# Shaping a nanobody against the phage protein Gp77

The target is Gp77, a phage protein from Bifidobacterium magnum, and the binder is a nanobody of 121 residues.

Target sequence: MSTRDIIAERDNGCCVRCGKYCIGQTASIHHRKRRSQANKRERDQPQNLVLLCGTGTTGCHGWAHANVADAQTMGYLLHSWEDPAARPVYTKDGWKQPLEDGTYKTIN

Starting nanobody: QVQLVESGGGLVQAGGSLRLSCAASGFTSDALIFHWYRQAPGKEREWVAAIYIDDGDTHYADSVKGRFTISRDNAKNTVYLQMNSLKPEDTAVYYCNVLDLSGKPTATEYWGQGTQVTVSA

Structure prediction before any mutation:
């Protein structure tokens, strides 16, 4: 199973932030830790990836890049020193930690 | 008012053990994730381990799995890092970090001052 298939299944084909159904629509597999800052192991792990509607300039994906400070505090963008395995993201369903097995841990 | 104070660092021979402590005060919820990070001279800061305060779930960097154990004592508001089988490569300043998730939708991050660990050959 490819990484893309794992993310689509985990996220039910929906934008993690707003819930918009993305199958057959403009959407992105967003890297929380930037590709240039992530090592080869962490870059494409499920912990680093979330499905977002839009492109780099539209939708929630565009929002993350246009609102870096807020995106960082909500976990959609990570600092270079952070590890995606130990940093949750604030989703439409609250705080979630993406896990290595391609699922989420809910934090309450 | 939030404070994080690390302790337990020191000099130890390779193969030895140390226990680091991170005493926390000023937090009002258990929606917290404690991290240990470390930074050796001339190197980038590196994540080491994490523990979720609400359920005790733990995570480790590959470089320390099987040697380090992170744990919590919620009654004392203290998180520990038990470091066994220490290697010279573990030499670094170790930092306690807390991610406070109670202020939804954003997290607030807090850092301790660090404690030095030196592992001699």
């Amino acid at each position: 199973m490819s990484t893309r298939d794992i993310i689509a299944e985990r996220d039910n084909g929906c934008c993690v932030r707003c819930g918009k159904y993305c199958i057959g629509q403009t959407a992105s597999i967003h890297h929380r830790k930037r590709r240039s800052q992530a090592n080869k192991r962490e870059r494409d792990q499920p912990q680093n990836l979330v499905l977002l509607c839009g492109t780099g300039t539209t939708g929630c994906h565009g929002w993350a890049h246009a609102n870096v400070a807020d995106a960082q505090t909500m976990g959609y963008l990570l600092h270079s020193w952070e590890d995606p395995a130990a940093r949750p993201v604030y989703t439409k369903d609250g705080w979630k930690q993406p896990l290595e097995d391609g699922t989420y841990k809910t934090i309450n | 008012q939030v404070q994080l104070v690390e302790s337990g660092g020191g000099l130890v021979q390779a193969g030895g053990s140390l226990r680091l402590s991170c005493a926390a005060s000023g937090f009002t919820s258990d929606a917290l994730i404690f991290h240990w990070y470390r930074q050796a001279p001339g190197k980038e800061r590196e994540w080491v381990a994490a523990i979720y305060i609400d359920d005790g779930d733990t995570h480790y960097a590959d470089s320390v799995k099987g040697r380090f154990t992170i744990s919590r004592d919620n009654a004392k508001n203290t998180v520990y890092l038990q470091m066994n089988s220490l290697k010279p490569e573990d030499t670094a300043v170790y930092y306690c970090n807390v991610l406070d998730l109670s202020g939804k939708p954003t997290a607030t991050e807090y850092w301790g001052q660090g404690t030095q660990v030196t592992v001699s050959a």

The site on the target spans a helix carrying Thr73, a loop region from Trp81 to Tyr90, and strands bearing Trp95, Gln97, Lys105 and Ile107. The nanobody meets it with its framework and its three binding loops, CDR1, CDR2 and CDR3. Residues are numbered sequentially along each chain, not by an antibody scheme.

All structures and binding outcomes here are computed predictions, and none is measured in an experiment. Each step makes one or more swaps in the running best, which changes only when a variant improves on it.

## CDR3 and its neighbouring loops

Step 1. Does swapping histidine 35 to alanine, leucine 101 to valine and threonine 106 to phenylalanine weaken or strengthen binding?

Prediction: It weakens it. In CDR1, Ala35 loses histidine's hydrogen bond to the backbone of target Ala86. In CDR3, the shorter Val101 no longer reaches target Pro88, while Phe106 spreads over target Asp70, Thr73 and Met74. The losses may outweigh that wider contact, but no single swap can be blamed.

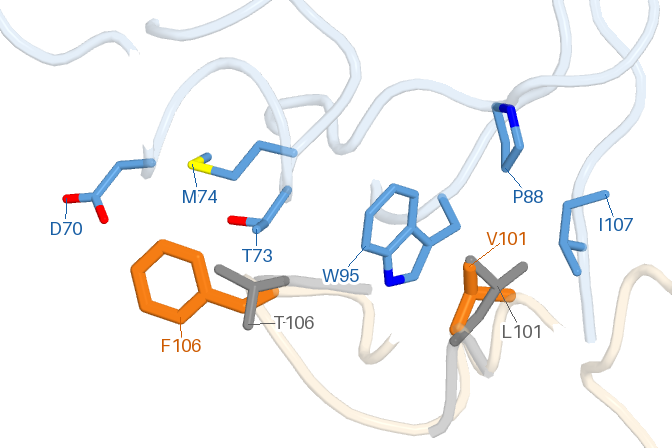
Leucine 101 to valine and threonine 106 to phenylalanine, with old side chains gray, new ones orange, and target residues including Thr73, Pro88 and Trp95 blue. The close-ups each come from a single predicted structure, whose polar contacts are dashed; the text follows the consensus of the predictions, so the two can differ.

Step 2. If leucine 101 were swapped to methionine, would binding suffer?

Prediction: No, it would hold steady. Like leucine, methionine rests against target Pro88, Trp95 and Ile107, and its backbone hydrogen-bonds to Trp95. A flexible nonpolar chain of similar size seems to suit this hydrophobic patch equally well. Leucine stays.

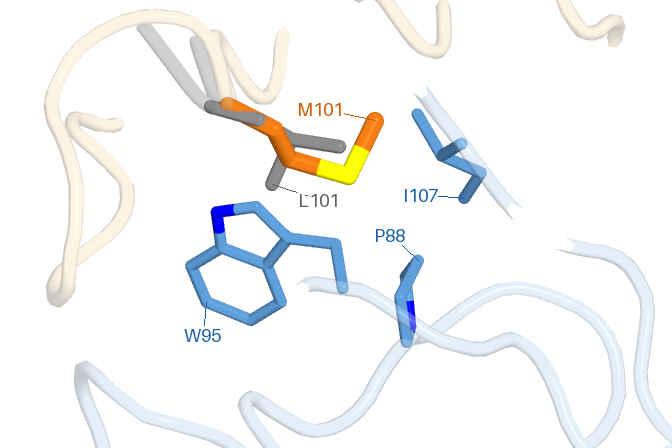
Leucine 101 to methionine, beside target Pro88, Trp95 and Ile107.

Step 3. How does swapping histidine 35 to phenylalanine, lysine 104 to isoleucine and proline 105 to tryptophan alter the interaction?

Prediction: It is greatly diminished. Beforehand, His35 bonds to the backbone of target Ala86, CDR3's Lys104 lies against target Tyr90 and Trp95, and Pro105 meets the same tyrosine. The variant cannot be placed reliably on the target, so there are no new contacts to explain the drop.

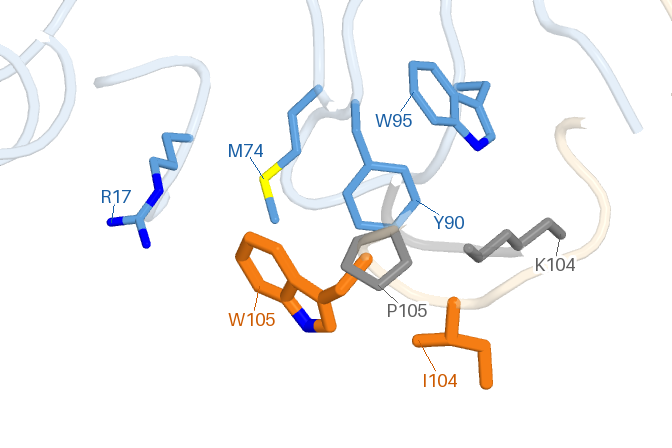
Proline 105 to tryptophan and lysine 104 to isoleucine, with target Met74, Tyr90 and Trp95.

Step 4. In terms of binding, is leucine 101 to phenylalanine an improvement or a regression over the running best?

Prediction: A regression. The ring still meets target Pro88, Trp95 and Ile107, but the backbone hydrogen bond to Trp95 passes from binder position 101 to Gly103, and binder Lys104 loses its contact with that tryptophan. The extra bulk probably shifts the loop.

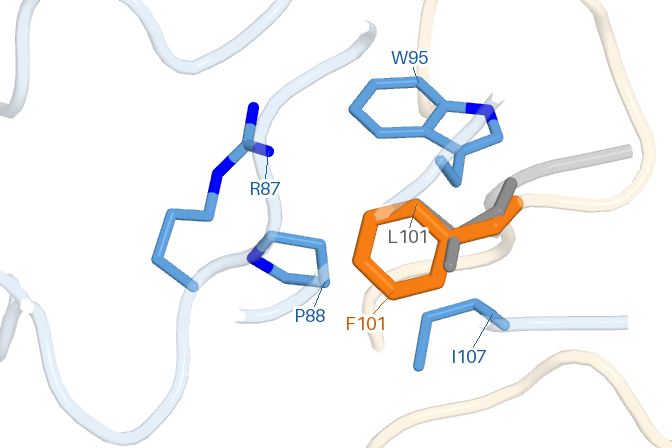
Leucine 101 to phenylalanine, among target Arg87, Pro88, Trp95 and Ile107.

Step 5. Does swapping isoleucine 33 to phenylalanine, aspartate 55 to glutamate and leucine 101 to alanine weaken or strengthen binding?

Prediction: It weakens it sharply, and no trustworthy bound arrangement emerges. In the running best, CDR1's Ile33 and CDR3's Leu101 both touch target Pro88, while CDR2's Asp55 forms a salt bridge with target Lys105. Resizing all three may spoil the fit, though their separate effects are unknown.

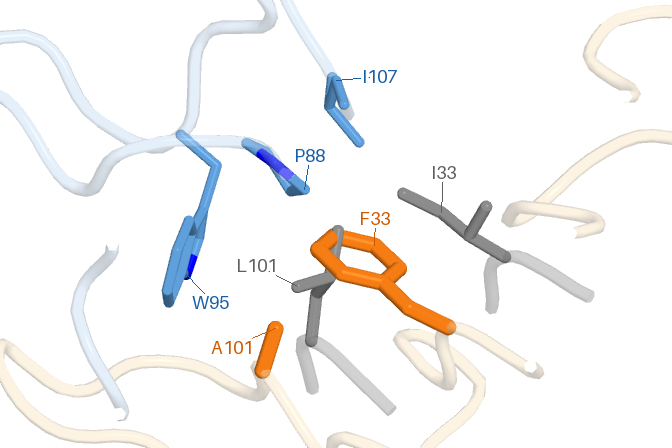
Leucine 101 to alanine and isoleucine 33 to phenylalanine, near target Pro88, Trp95 and Ile107.

Step 6. If glutamate 109 in CDR3 were swapped to threonine, would binding suffer?

Prediction: No, it would stay about level. Glutamate sits near another negative charge, target Glu82, whereas threonine makes no lasting contact. Removing the like-charge pair brings no clear gain, suggesting that any repulsion is mild. Glutamate stays.

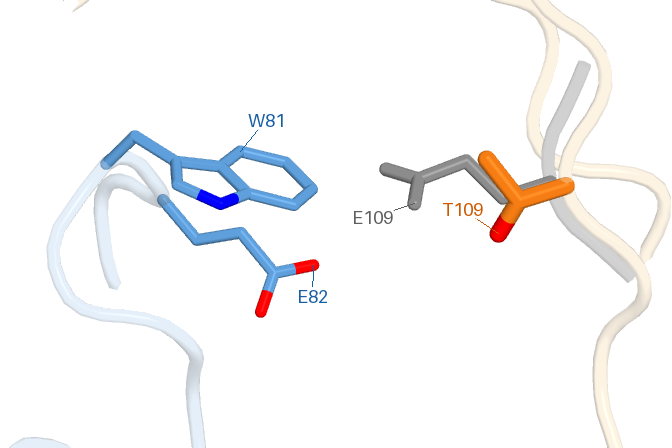
Glutamate 109 to threonine, with target Trp81 and Glu82.

Step 7. How does swapping aspartate 54 to serine, proline 105 to threonine and threonine 106 to valine alter the interaction?

Prediction: It is much diminished. CDR2's position 54 gives up a faint contact with target Ile107 and Asn108. Binder positions 105 and 106 still meet target Tyr90 and Thr73, respectively. Binder Lys104, however, trades its packing against target Tyr90 and Trp95 for a backbone hydrogen bond to Trp95. Losing proline's rigidity may contribute, but this step does not isolate it.

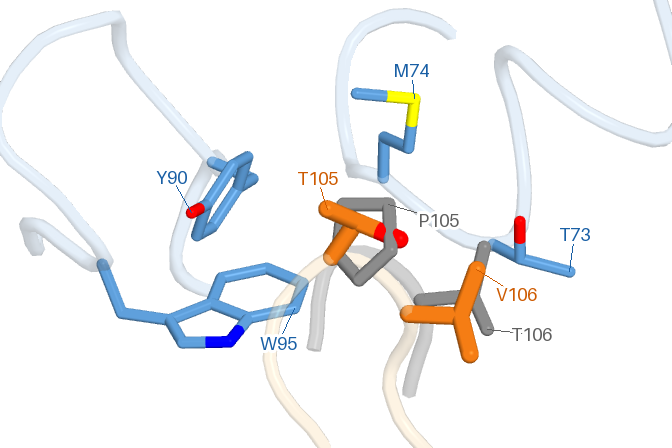
Proline 105 to threonine and threonine 106 to valine, beside target Thr73, Met74, Tyr90 and Trp95.

## The target's helix, loop and aromatic residues

Step 8. For binding, is threonine 106 to arginine an improvement or a regression?

Prediction: An improvement, and Arg106 joins the running best. This CDR3 position keeps its contact with Thr73 on the target helix and adds a salt bridge to target Asp70. Arginine's long, positive side chain suits an acidic neighbour, although the gain could also come from removing threonine, whose branching restricts the backbone.

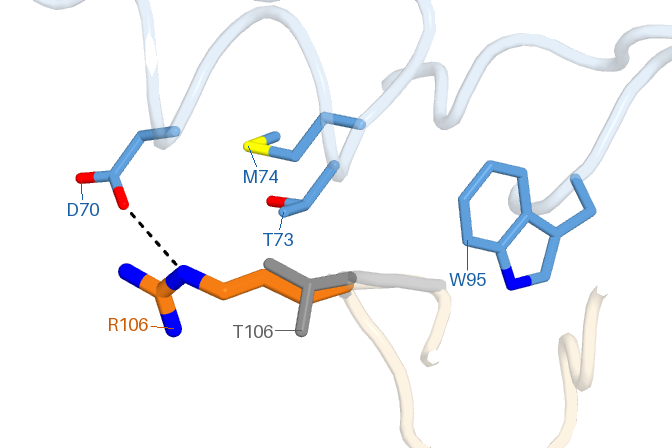
Threonine 106 to arginine, with target Asp70, Thr73, Met74 and Trp95.

Step 9. Does swapping histidine 59 to tyrosine in CDR2 weaken or strengthen binding?

Prediction: Neither; it is steady. Histidine only grazes target Ala85. Tyrosine also brushes the target's Leu99 and Lys105, but such light contacts apparently add little, and the swap is not kept.

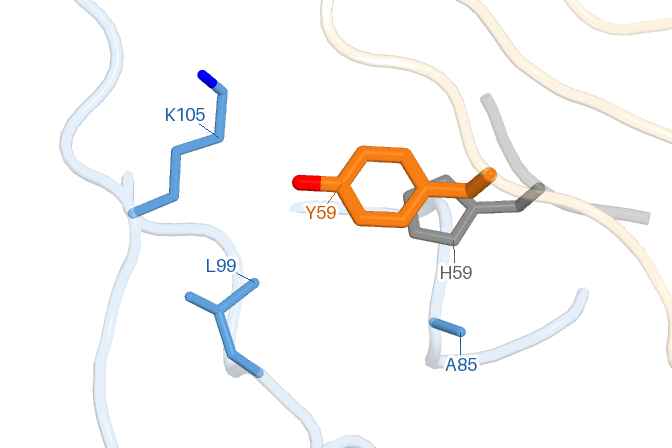
Histidine 59 to tyrosine, near target Ala85, Leu99 and Lys105.

Step 10. If leucine 101 were swapped to methionine with Arg106 now in the binder, would binding suffer?

Prediction: No, it would again hold steady. Methionine preserves the packing against target Pro88, Trp95 and Ile107 and the backbone hydrogen bond to Trp95. The two side chains look interchangeable here, and leucine remains.

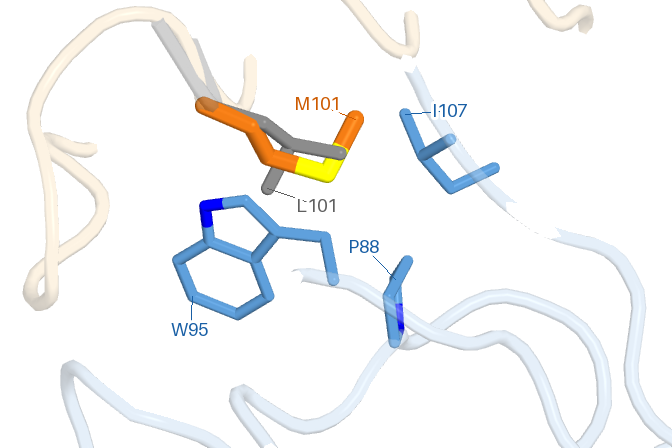
Leucine 101 to methionine, among target Pro88, Trp95 and Ile107.

Step 11. How does swapping proline 105 to lysine alter the interaction?

Prediction: It is diminished. The new lysine still touches target Tyr90, but its neighbour, binder Lys104, comes away from the rings of target Tyr90 and Trp95 and bonds to Trp95 through its backbone instead. This echoes step 7 and suggests that proline holds the adjacent residue in position.

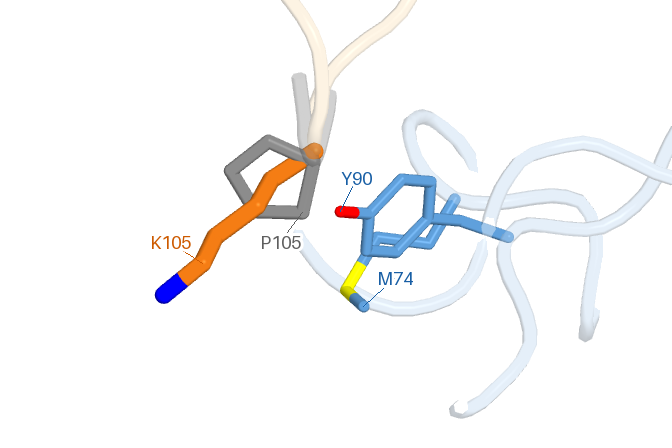
Proline 105 to lysine, beside target Met74 and Tyr90.

Step 12. In terms of binding, is alanine 107 to glutamine in CDR3 an improvement or a regression?

Prediction: A regression. Glutamine keeps alanine's backbone-to-backbone hydrogen bond with target Thr73 and its contact with target Trp95, adding packing against Thr73 and a bond to the backbone of target Gln72. Elsewhere, binder Tyr37 and Glu109 gain polar contacts with target Arg87, and binder His35 settles against target Ala86. These gains do not explain the outcome.

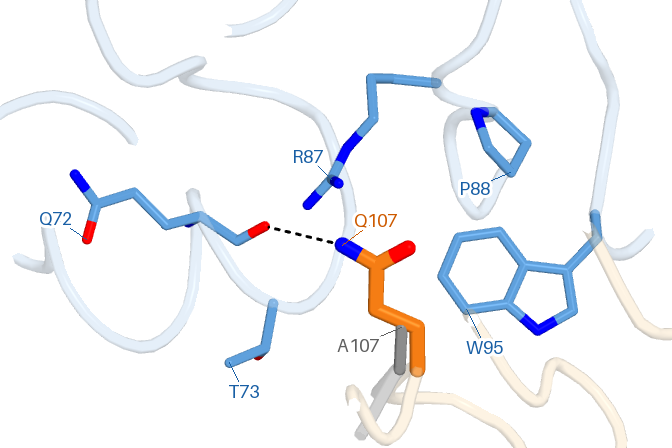
Alanine 107 to glutamine, with target Gln72, Thr73, Arg87 and Trp95.

Step 13. Does swapping proline 105 to glycine weaken or strengthen binding?

Prediction: It weakens it. Where proline rests on target Tyr90, glycine only skims that residue and its surroundings, and binder Lys104 again loses contact with target Trp95. Since lysine also fares worse here, proline's ring probably matters for the loop's shape as well as for packing.

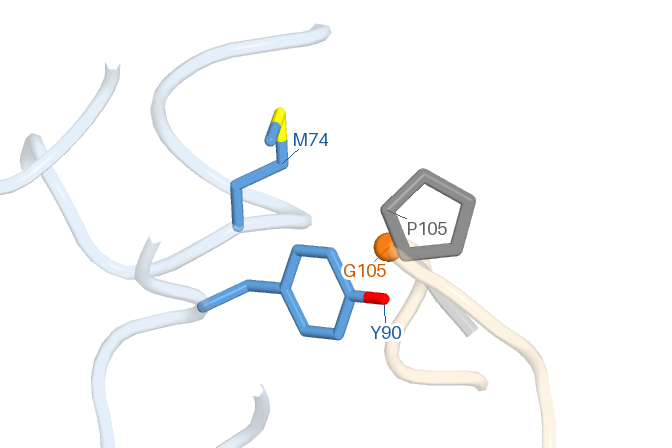
Proline 105 to glycine, near target Met74 and Tyr90.

## The rim and core of the interface

Step 14. If histidine 59 were swapped to arginine, would binding suffer?

Prediction: No, it would actually improve, and Arg59 is carried forward alongside Arg106. Histidine's faint contact with target Ala85 becomes a faint contact with target Ala85 and Leu99, while the binder's own Leu99 gains packing against target Pro88. The interface may settle a little differently, but the contacts offer no firm explanation.

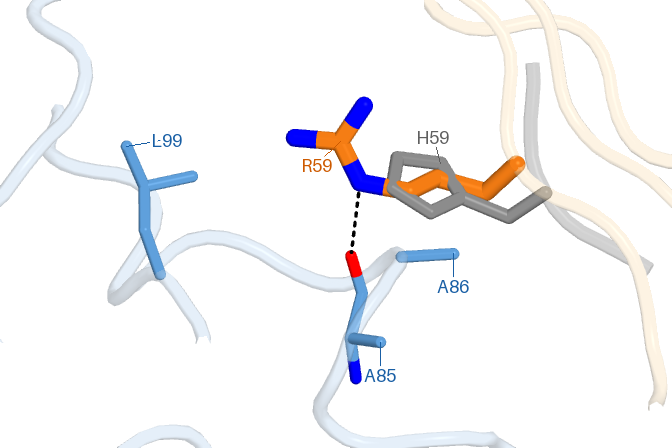
Histidine 59 to arginine, with target Ala85, Ala86 and Leu99.

Step 15. How does swapping alanine 31 to leucine in CDR1 alter the interaction?

Prediction: It leaves it essentially unaltered. Leucine lies against target Asn108, which alanine scarcely reaches. A greasy side chain may have little to gain from this polar residue at the end of the chain. Alanine stays.

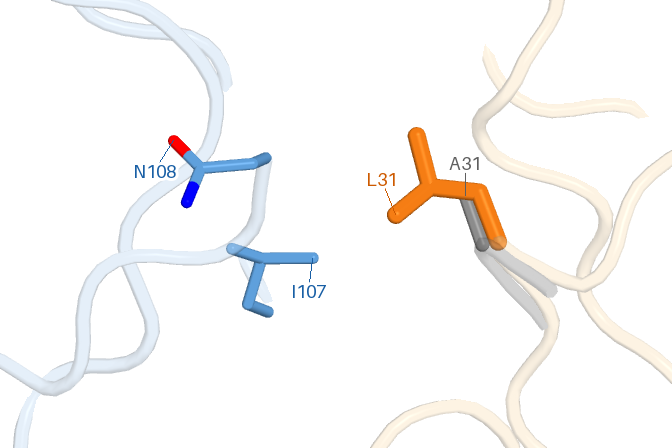
Alanine 31 to leucine, beside target Ile107 and Asn108.

Step 16. For binding, is leucine 101 to serine an improvement or a regression over the running best?

Prediction: A regression. Serine still touches target Trp95 but loses the backbone hydrogen bond to it, along with the contacts to target Pro88 and Ile107. Binder Lys104 leaves target Tyr90 and Trp95, and a salt bridge to target Lys105 shifts from binder Asp57 to Asp54. Despite some new CDR1 packing, a small polar residue probably leaves the hydrophobic patch poorly covered.

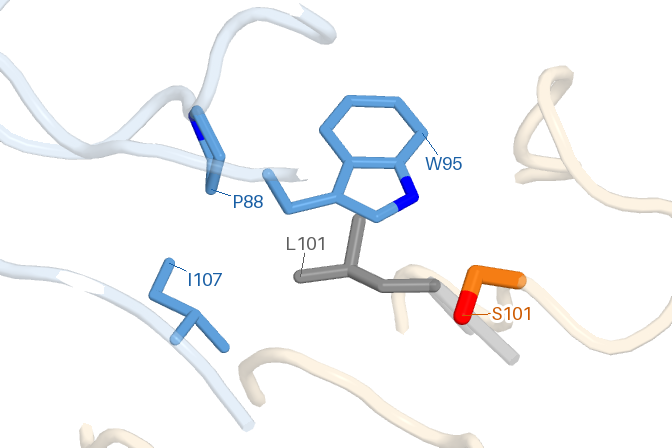
Leucine 101 to serine, among target Pro88, Trp95 and Ile107.

Step 17. Does swapping arginine 106 to glycine weaken or strengthen binding?

Prediction: Neither; it is steady, and arginine stays. Glycine loses the salt bridge to target Asp70 and only brushes target Thr73, Met74 and Trp95, while binder Pro105 gains contact with Met74. The salt bridge therefore looks dispensable. The new packing may compensate, or the gain in step 8 may owe more to removing threonine.

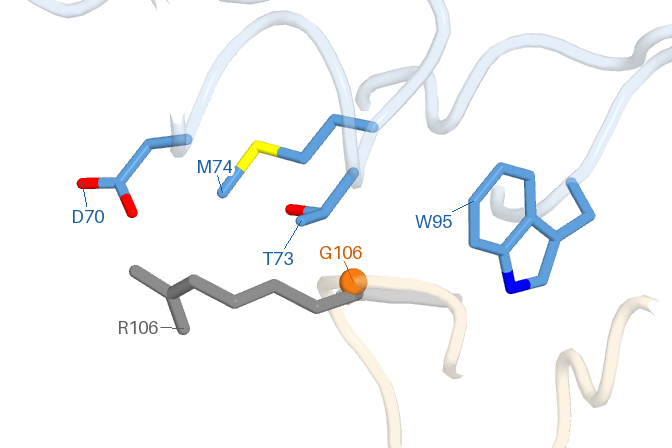
Arginine 106 to glycine, with target Asp70, Thr73, Met74 and Trp95.

## CDR2 and the target's strands

Step 18. If leucine 32 were swapped to glutamine, tyrosine 52 to phenylalanine and aspartate 54 to isoleucine, would binding suffer?

Prediction: No, it would improve, and all three swaps enter the running best. CDR1's position 32 has no stable target contact before or after. Phe52 stays against target Gln97 and Ile107 but gives up tyrosine's hydrogen bond to Gln97 and its contact with target Lys105. Ile54 packs against target Ile107, which aspartate hardly reaches.

Elsewhere, binder Ala31 and the backbone of Leu101 engage target Asn108, binder Arg59 settles on target Ala85, and binder Leu99 leaves target Pro88. Better nonpolar cover for target Ile107 is a plausible cause, but no one swap can take the credit.

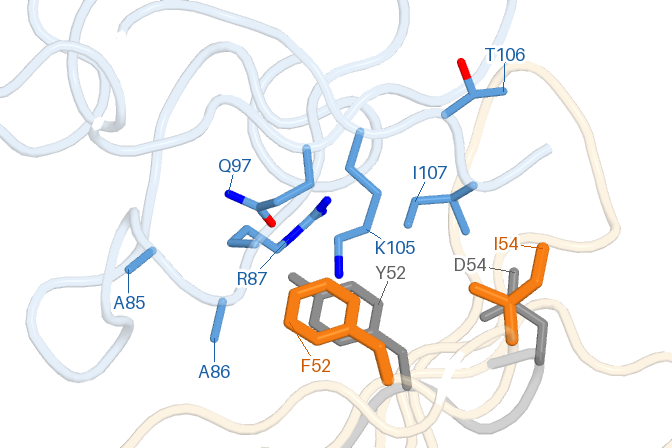
Tyrosine 52 to phenylalanine and aspartate 54 to isoleucine, with target residues including Gln97, Lys105 and Ile107.

Step 19. How does swapping phenylalanine 52 to glutamine alter the interaction?

Prediction: It is diminished. Glutamine hydrogen-bonds to target Lys105 but loses the ring's packing against target Gln97 and Ile107. Binder Ser102 also loses a backbone hydrogen bond to target Asn108. Binder Arg59 is no longer near the like charge of target Lys105, yet that relief and the new bond seem worth less than a broad aromatic surface.

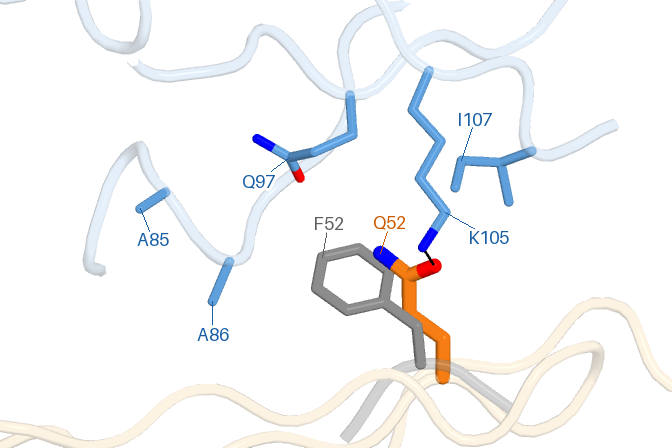
Phenylalanine 52 to glutamine, near target Gln97, Lys105 and Ile107.

## The whole interface

The best design overall comes from step 18 and is predicted to bind far better than the start, with a confidently modelled interface. It carries leucine 32 to glutamine, tyrosine 52 to phenylalanine, aspartate 54 to isoleucine, histidine 59 to arginine and threonine 106 to arginine.

Final nanobody: QVQLVESGGGLVQAGGSLRLSCAASGFTSDAQIFHWYRQAPGKEREWVAAIFIIDGDTRYADSVKGRFTISRDNAKNTVYLQMNSLKPEDTAVYYCNVLDLSGKPRATEYWGQGTQVTVSA

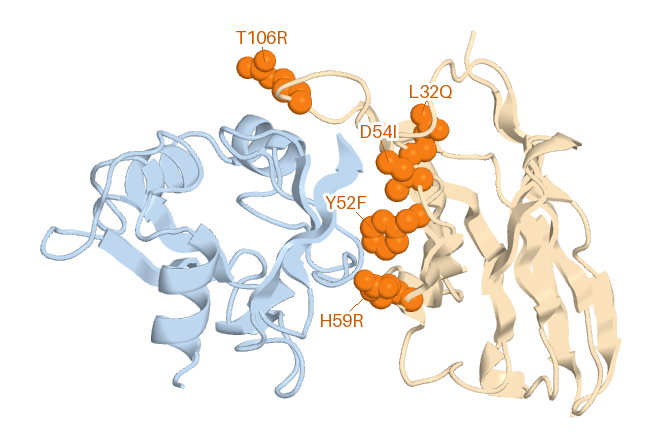
The final complex, with the target pale blue, the binder pale orange, and side chains that differ from the start as orange spheres.

## What Gp77 asks of a binder

The predictions favor a medium-sized nonpolar side chain, leucine or methionine, at binder position 101 to cover target Pro88, Trp95 and Ile107. They also favor proline at binder position 105, which appears to hold Lys104 against target Tyr90 and Trp95, and small alanine over glutamine at binder position 107. Facing the target helix, binder position 106 does better with arginine than threonine, though glycine serves about as well as arginine.

In CDR2, they favor an aromatic ring at 52 and arginine at 59. Nonpolar isoleucine at 54 is supported only as part of a combined swap. Around these positions, the modelled interface retains binder His35's bond to the backbone of target Ala86, salt bridges from binder Asp55 and Asp57 to target Lys105, and framework contacts with target Arg41, Trp81 and Asp83, none of them tested alone.

The predictions argue against a bulky ring or a small polar residue at binder position 101, against replacing the binder's Pro105, and against trading the ring at 52 for a hydrogen bond. On this target they favor well-fitted nonpolar packing and a preserved CDR3 shape over simply adding contacts.